Residue replacements in a nanobody against D,D-heptose 1,7-bisphosphate phosphatase

The target was bacterial D,D-heptose 1,7-bisphosphate phosphatase: MNKVLFLDRDGVINVEKHYLYKIEDFEFIDGVFEACRYFISCGYQIIIITNQGGISKGLYTQKDFEILTLWMLEAFKKEHIEILAVYHCPHHPDMGDVCACRKPKTGMIEKACSDFEIDLANSILIGDKNSDIECGISARIGKNYLISTGYKIDKNIFGVKILDNLKDLVKKEKDE

The starting nanobody, numbered sequentially along its chain, was: EVQLVESGGGLVQAGGSLRLSCVASGIYFSISSMAWYRQPPGNERDWVATITSSGTRYADSVKGRFTVSRDNAKNTLYLQMNSLEPEDTATYYCWDPILQIWGQGTLVTVSS

Folding the sequences together gives this model.
């Protein structure tokens, strides 16, 4: 069974810029490569799960997402980081879409469990929105971390661990 | 644009063998995780096998009979199917979980 680090993309891997789809607008968050390498050294594989509702809204296309994703994966490869899989949800409730994949629903995690043998109880999820954490808890991921953005975080979610940044997580896991 | 194209399906008698191929267009296809799924007539798609950089995994119903492999120089994923049974009749799809891309499928029919 594989331990997985599940990462949200926007606000965790890259700076949140709302409906980001252009390579020139993609800015990696400080510490993300260090954190990924640390968890790989601890035996984790990395899976990205991301809501991409801008596709349904017509703000960018599936092809735009593919181009950006391939570029992002090449950047990770240059940093000696292998990404096992990337799951995205193109739907948005504002468009009347009904799906099983948009976080906080667990469909993307369920698809990952179909594709791979995942030990969810010993896996980690990192997100920056309440919907990420609700998704991880509903899917029974063992540890769920919320990166604080300084805005509108629902601190009522039971069992969430709140961090200011990814570097804090690496320090906490090293000290254990 | 990345596309996955399956081939090698056809009609075969029970006990026979087939080898399916999935060719990926594009240059990133070298060490990504890949999977085979199948859809029996009138049913949902079922997982068959996964290959990663660290190994392979198989559904219980095909273990010991099917072998997944890949040739990175040819950007090709293979599924060797031996000792075929009528219950293996399905459209077989390759799947790339990085881009969430399905191939078009190739039909395998196993006659009794």
């Amino acid at each position: 069974m594989n331990k997985v680090l599940f990462l949200d993309r926007d606000g965790v891997i890259n700076v949140e810029k709302h409906y980001l789809y252009k390579i020139e607008d993609f800015e990696f968050i400080d510490g993300v490569f260090e954190a990924c390498r640390y968890f790989i050294s601890c035996g984790y594989q990395i899976i990205i799960i991301t809501n991409q509702g801008g596709i349904s809204k017509g703000l960018y296309t599936q092809k735009d997402f593919e181009i950006l994703t391939l570029w992002m994966l090449e950047a990770f490869k240059k940093e000696h980081i292998e990404i096992l899989a990337v799951y995205h949800c193109p739907h948005h409730p504002d468009m009347g879409d009904v799906c099983a994949c948009r976080k906080p629903k667990t469909g993307m995690i369920e698809k990952a469990c179909s594709d791979f043998e995942i030990d969810l109880a010993n896996s980690i999820l990192i997100g920056d929105k309440n919907s990420d954490i609700e998704c991880g808890i509903s899917a029974r991921i063992g540890k769920n971390y919320l990166i604080s953005t300084g805005y509108k975080i629902d601190k009522n979610i039971f069992g969430v661990k709140i961090l200011d940044n990814l570097k804090d997580l690496v320090k906490k896991e090293k000290d254990e | 644009e990345v596309q996955l194209v399956e081939s090698g399906g056809g009609l075969v008698q029970a006990g026979g063998s087939l080898r399916l191929s999935c060719v990926a267009s594009g240059i990133y296809f070298s060490i990504s995780s890949m999977a085979w799924y199948r859809q029996p007539p009138g049913n949902e798609r079922d997982w068959v096998a996964t290959i990663t950089s660290s190994g392979t995994r198989y559904a219980d119903s095909v273990k010991g009979r099917f072998t997944v492999s890949r040739d990175n120089a040819k950007n090709t994923l293979y599924l060797q199917m031996n000792s075929l049974e009528p219950e293996d009749t399905a459209t077989y799809y390759c799947w790339d979980p990085i881009l969430q891309i399905w191939g078009q499928g190739t039909l395998v029919t196993v006659s009794s």

All structures and binding outcomes here came from prediction, not measurement.

Carrying S33L and T50V, the binder in the first trial was predicted to bind far worse than its parent, the starting design. Both original residues had rested against target F116, and T50 had hydrogen-bonded to the backbone of target D115. Valine lacks the hydroxyl for that bond and leucine may have crowded the site, but no reliable pose emerged to distinguish these possibilities.

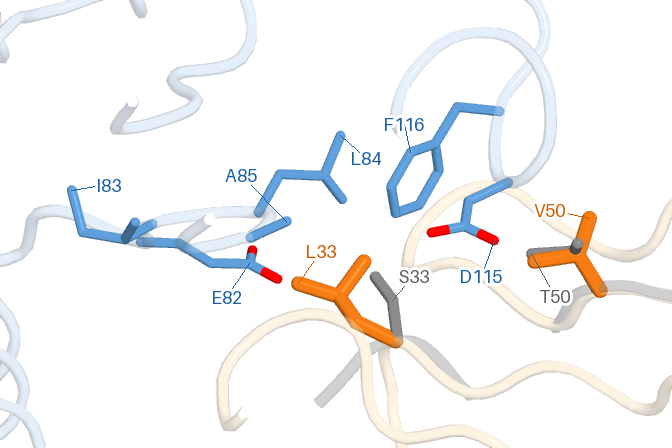
S33L and T50V near target L84, D115 and F116, with old side chains gray, new ones orange and target residues blue. Here and below, any dashes link polar atoms that lie close in one sampled model; the text goes by what most predictions agree on, which may be fewer bonds.

With Y28R and L99Y, predicted affinity fell sharply. Binder Y28 and L99 had both leaned on L70 in a target helix. The variant could not be placed with confidence, perhaps because a charge and a bulkier ring suited that nonpolar spot poorly.

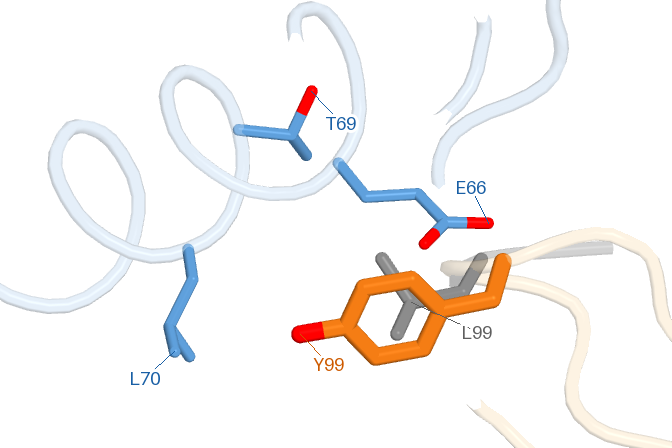
L99Y beside target E66, T69 and L70.

Following T52D and L99I, the modelled complex was much less stable, with no dependable geometry. Binder T52 had sat against target L84 and F116, where a carboxylate would probably be costly to bury. Isoleucine's different branching beside target L70 could also have contributed.

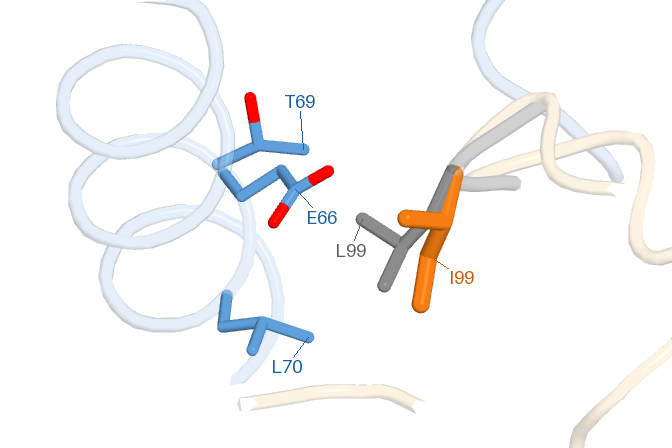
L99I beside target E66, T69 and L70.

According to the prediction, P97D made the binder far worse at holding the target. This CDR3 proline had nestled against target A85, Y87 and F116 while making a main-chain hydrogen bond to V86 in a target strand. Aspartate gave no convincing pose, plausibly because it put charge into a hydrophobic patch and freed a backbone that the ring had restrained.

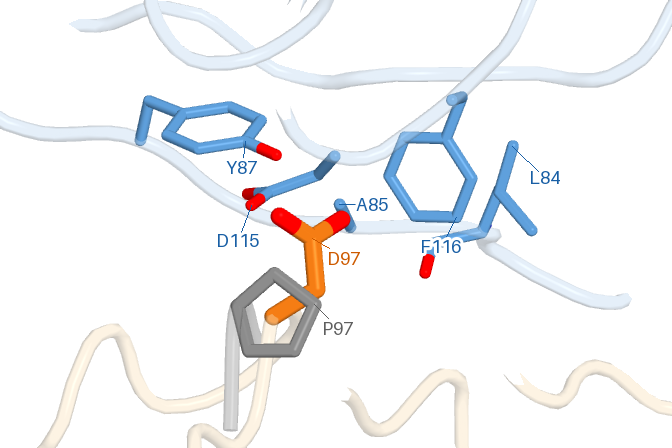
P97D among target A85, Y87 and F116.

The S32N variant, set against the parent, was a stronger predicted binder and became the new parent. Serine at this CDR1 position had made no consistent contact, and asparagine only grazed target I83. Binder F29 also gained contact with target L70, so the benefit may have come indirectly, through a shift in the loop.

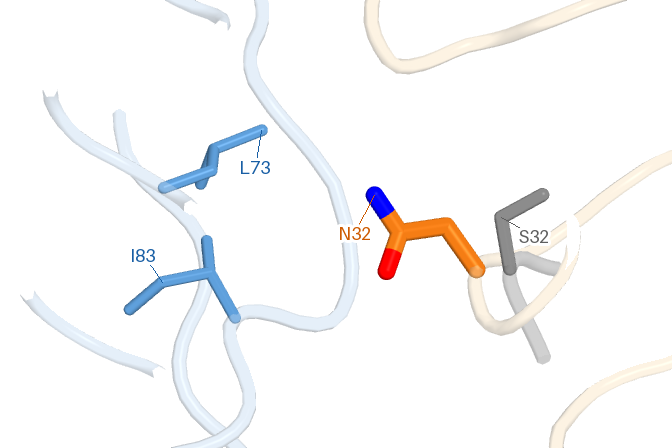
S32N near target L73 and I83.

Carrying S53R, the binder was severely impaired in predicted binding, and its position on the target was uncertain. Binder S53, in CDR2, had hydrogen-bonded to target E82. Arginine could in principle pair with that carboxylate, so the contacts did not explain the loss.

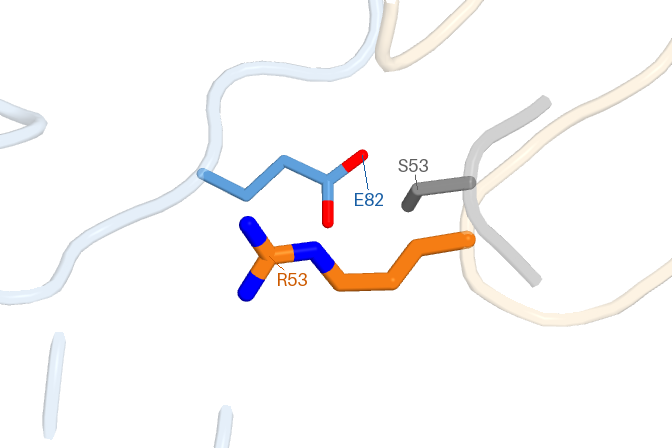
S53R beside target E82.

For T50I with P97I, computed affinity worsened greatly and no clear binding mode remained. Isoleucine could not reproduce the hydrogen bond from binder T50 to the target D115 backbone. Nor could it mimic proline's compact ring against target A85 and Y87, and either loss might have been responsible.

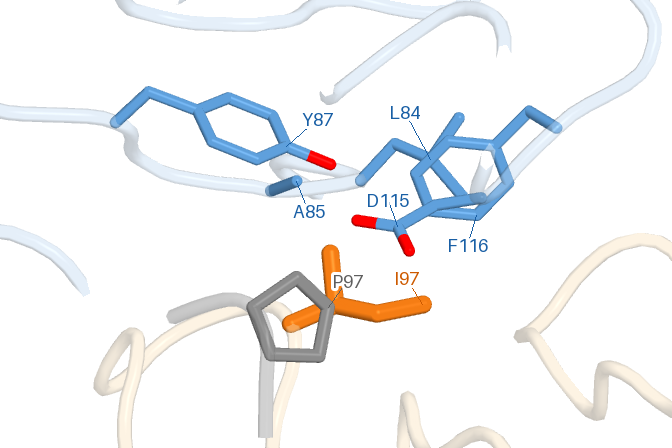
P97I among target A85, Y87 and F116.

Following S33P and S53K, the complex was predicted to be far less stable, without a trustworthy pose. In the parent, S33 touched target F116 and hydrogen-bonded to the target L84 backbone. Proline has no donor for such a bond, though the simultaneous loss of the serine facing target E82 left the cause open.

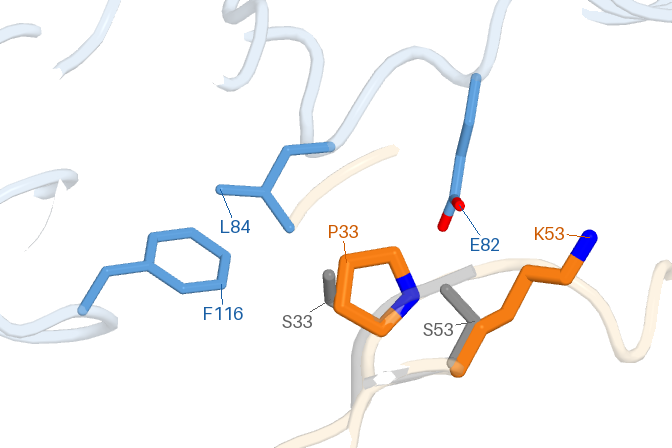
S33P and S53K near target E82, L84 and F116.

The prediction for I31Y with S33R was a much poorer hold on the target, in no definite orientation. Binder I31 had lacked a regular partner, so the likelier culprit was the long, charged arginine in the space serine had occupied beside target L84 and F116.

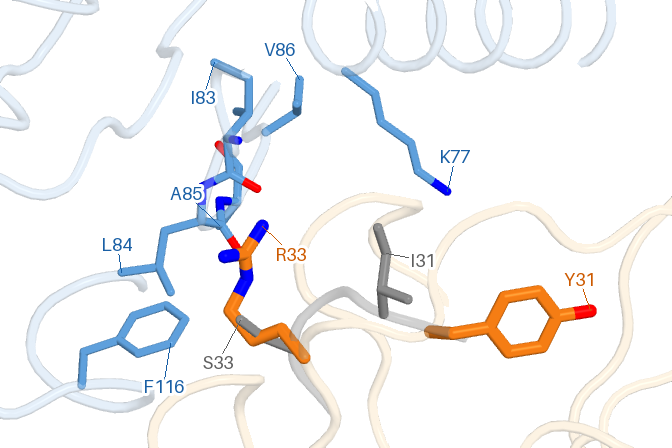
I31Y and S33R near target K77, I83, L84 and F116.

The S33N variant was predicted to bind about as well as the parent and was not kept. Asparagine preserved the bond to the target L84 backbone and lay against that residue instead of target F116. Binder P97 recovered its main-chain bond to target V86 while binder T52 lost touch with target L84, changes that may have offset each other.

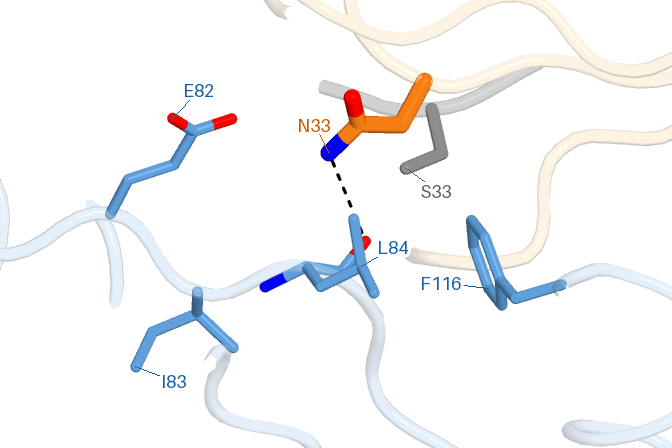
S33N near target I83, L84 and F116.

Carrying F29W and I98R, the binder was essentially unchanged in predicted binding, so the parent stayed. Tryptophan gave up the contact with target L70 and found no lasting substitute. Arginine still lay against target L73, presumably through its aliphatic stem, but no longer against A85. A main-chain bond from binder P97 to target V86 and a contact from binder L99 to target T69 may have compensated.

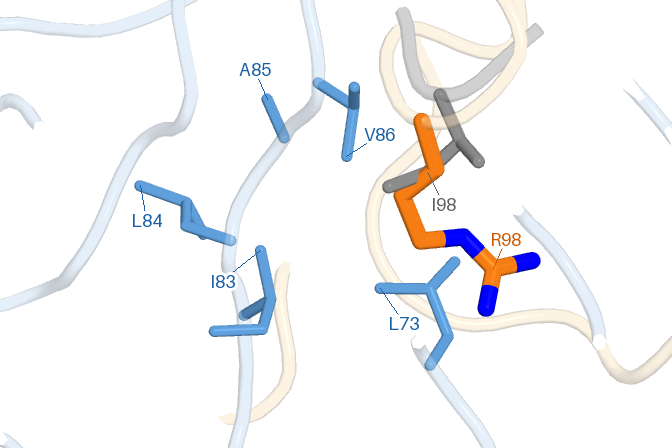
I98R near target L73, I83 and A85.

With I98L alone, expected affinity was roughly maintained, and again the parent stayed. Leucine reached target I83 as well as L73 and A85. Binder P97 and Q100 gained bonds to the target V86 backbone, and the proline met target F116. Against those gains, binder F29 left target L70, and binder S33 and T52 lost their contacts with target L84.

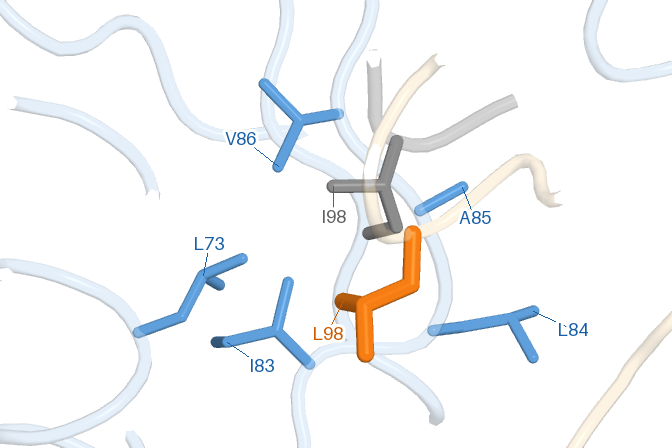
I98L near target L73, I83 and A85.

Following I31D and S33M, the computed complex was greatly destabilized and poorly defined. Methionine removed the hydroxyl beside the target L84 backbone and added bulk near target F116. That seemed the likelier problem, since binder I31 had no persistent contact, although the new charge could not be excluded.

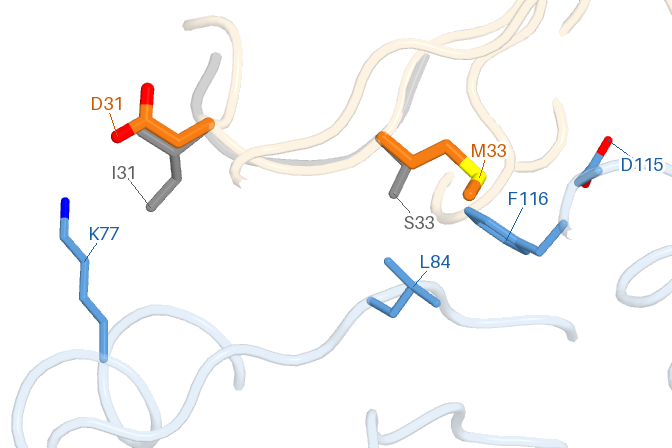
I31D and S33M near target K77, L84 and F116.

According to the prediction, S53D with P97E left the binder far less able to hold the target, with no credible pose. Aspartate probably repelled target E82, to which serine had bonded, and glutamate put a charge where proline had covered target A85 and Y87.

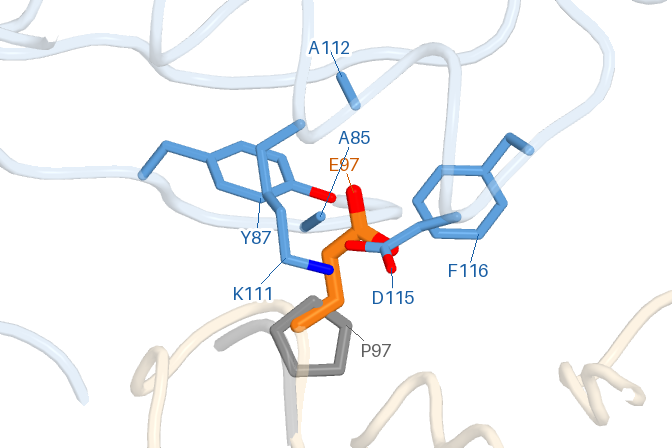
P97E among target A85, Y87, D115 and F116.

The variant with S33V and Q100L was a far weaker predicted binder than the parent and could not be reliably positioned. Binder Q100 had lain along target Y87 and H88, bonding to the latter's backbone, much as binder S33 bonded to target L84. Both replacements removed these polar groups, which may have left the target backbone unsatisfied.

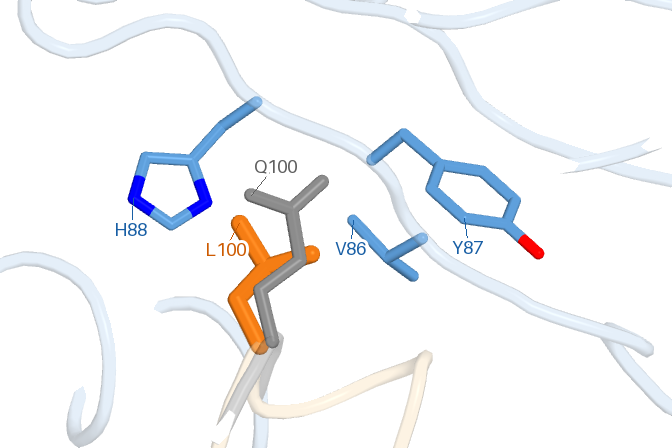
Q100L beside target V86, Y87 and H88.

Carrying S53R and I98L together, the binder improved in predicted binding and became the parent. Arginine formed a salt bridge with target E82, and leucine added target I83 to the contacts with L73 and A85. Binder P97 and Q100 bonded to the target V86 backbone, the proline exchanged target A85 for F116, and binder S33 and T52 let go of target L84. Separately, S53R had been very damaging and I98L neutral. Perhaps leucine seated the binder so that arginine could reach its partner.

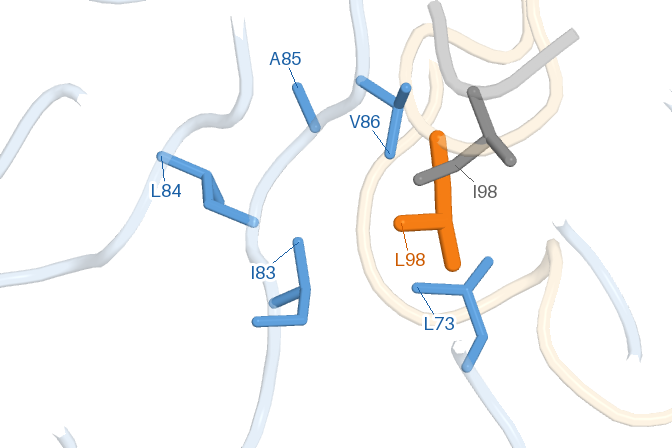
I98L near target L73, I83, A85 and V86.

With S33N and Q100M, predicted affinity improved, and both were kept. Asparagine retained serine's contact with target F116. Methionine gave up glutamine's bond to the target V86 backbone and its contacts with Y87 and H88, settling instead against target F65, T69 and V86. In the binder framework, W47 gained a bond to the target S114 backbone as Y37 lost its bond to that residue. Burial of the flexible methionine was a plausible cause, since S33N had been neutral in an earlier parent, but Q100M was never tried alone.

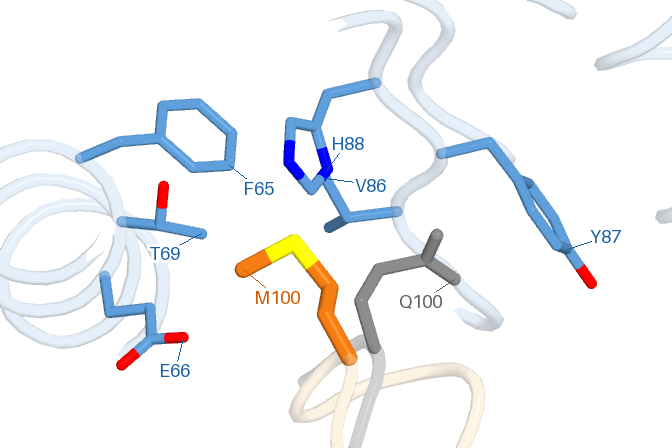
Q100M among target F65, T69, V86, Y87 and H88.

The best design thus carried S32N, S33N, S53R, I98L and M100 in place of Q100. It was predicted to bind far better than the start, with moderate confidence in its interface. Its sequence was: EVQLVESGGGLVQAGGSLRLSCVASGIYFSINNMAWYRQPPGNERDWVATITRSGTRYADSVKGRFTVSRDNAKNTLYLQMNSLEPEDTATYYCWDPLLMIWGQGTLVTVSS

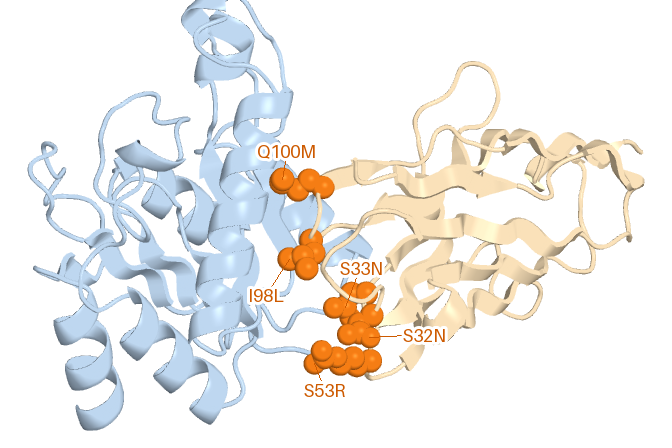
The final complex, with the target pale blue, the binder pale orange and the replaced side chains as orange spheres.

The predictions favored a CDR3 that covered the target's strand around V86 and the neighboring helix with nonpolar side chains. That meant proline at binder position 97, against target A85, Y87 and F116 and bonded through its main chain to V86, then leucine at 98 against target L73 and I83, and methionine at 100 against target F65 and T69. Around target F116 they favored small polar binder residues, namely serine or asparagine at 33 and threonine at 50 and 52. Binder Y37, W47, R57 and W95 supplied hydrogen bonds along target K111 to F116, but were never varied. Asparagine at binder position 32 helped despite little contact, whereas arginine at 53, facing target E82, helped only alongside I98L.

The clearest thing to avoid was aspartate in place of binder P97. Bulky or nonpolar residues at binder position 33, loss of the hydroxyl at 50, acids at 52 or 53, and the replacements tried at 28 and 99 also fared badly, though only in pairs, so their individual costs to predicted binding remained uncertain.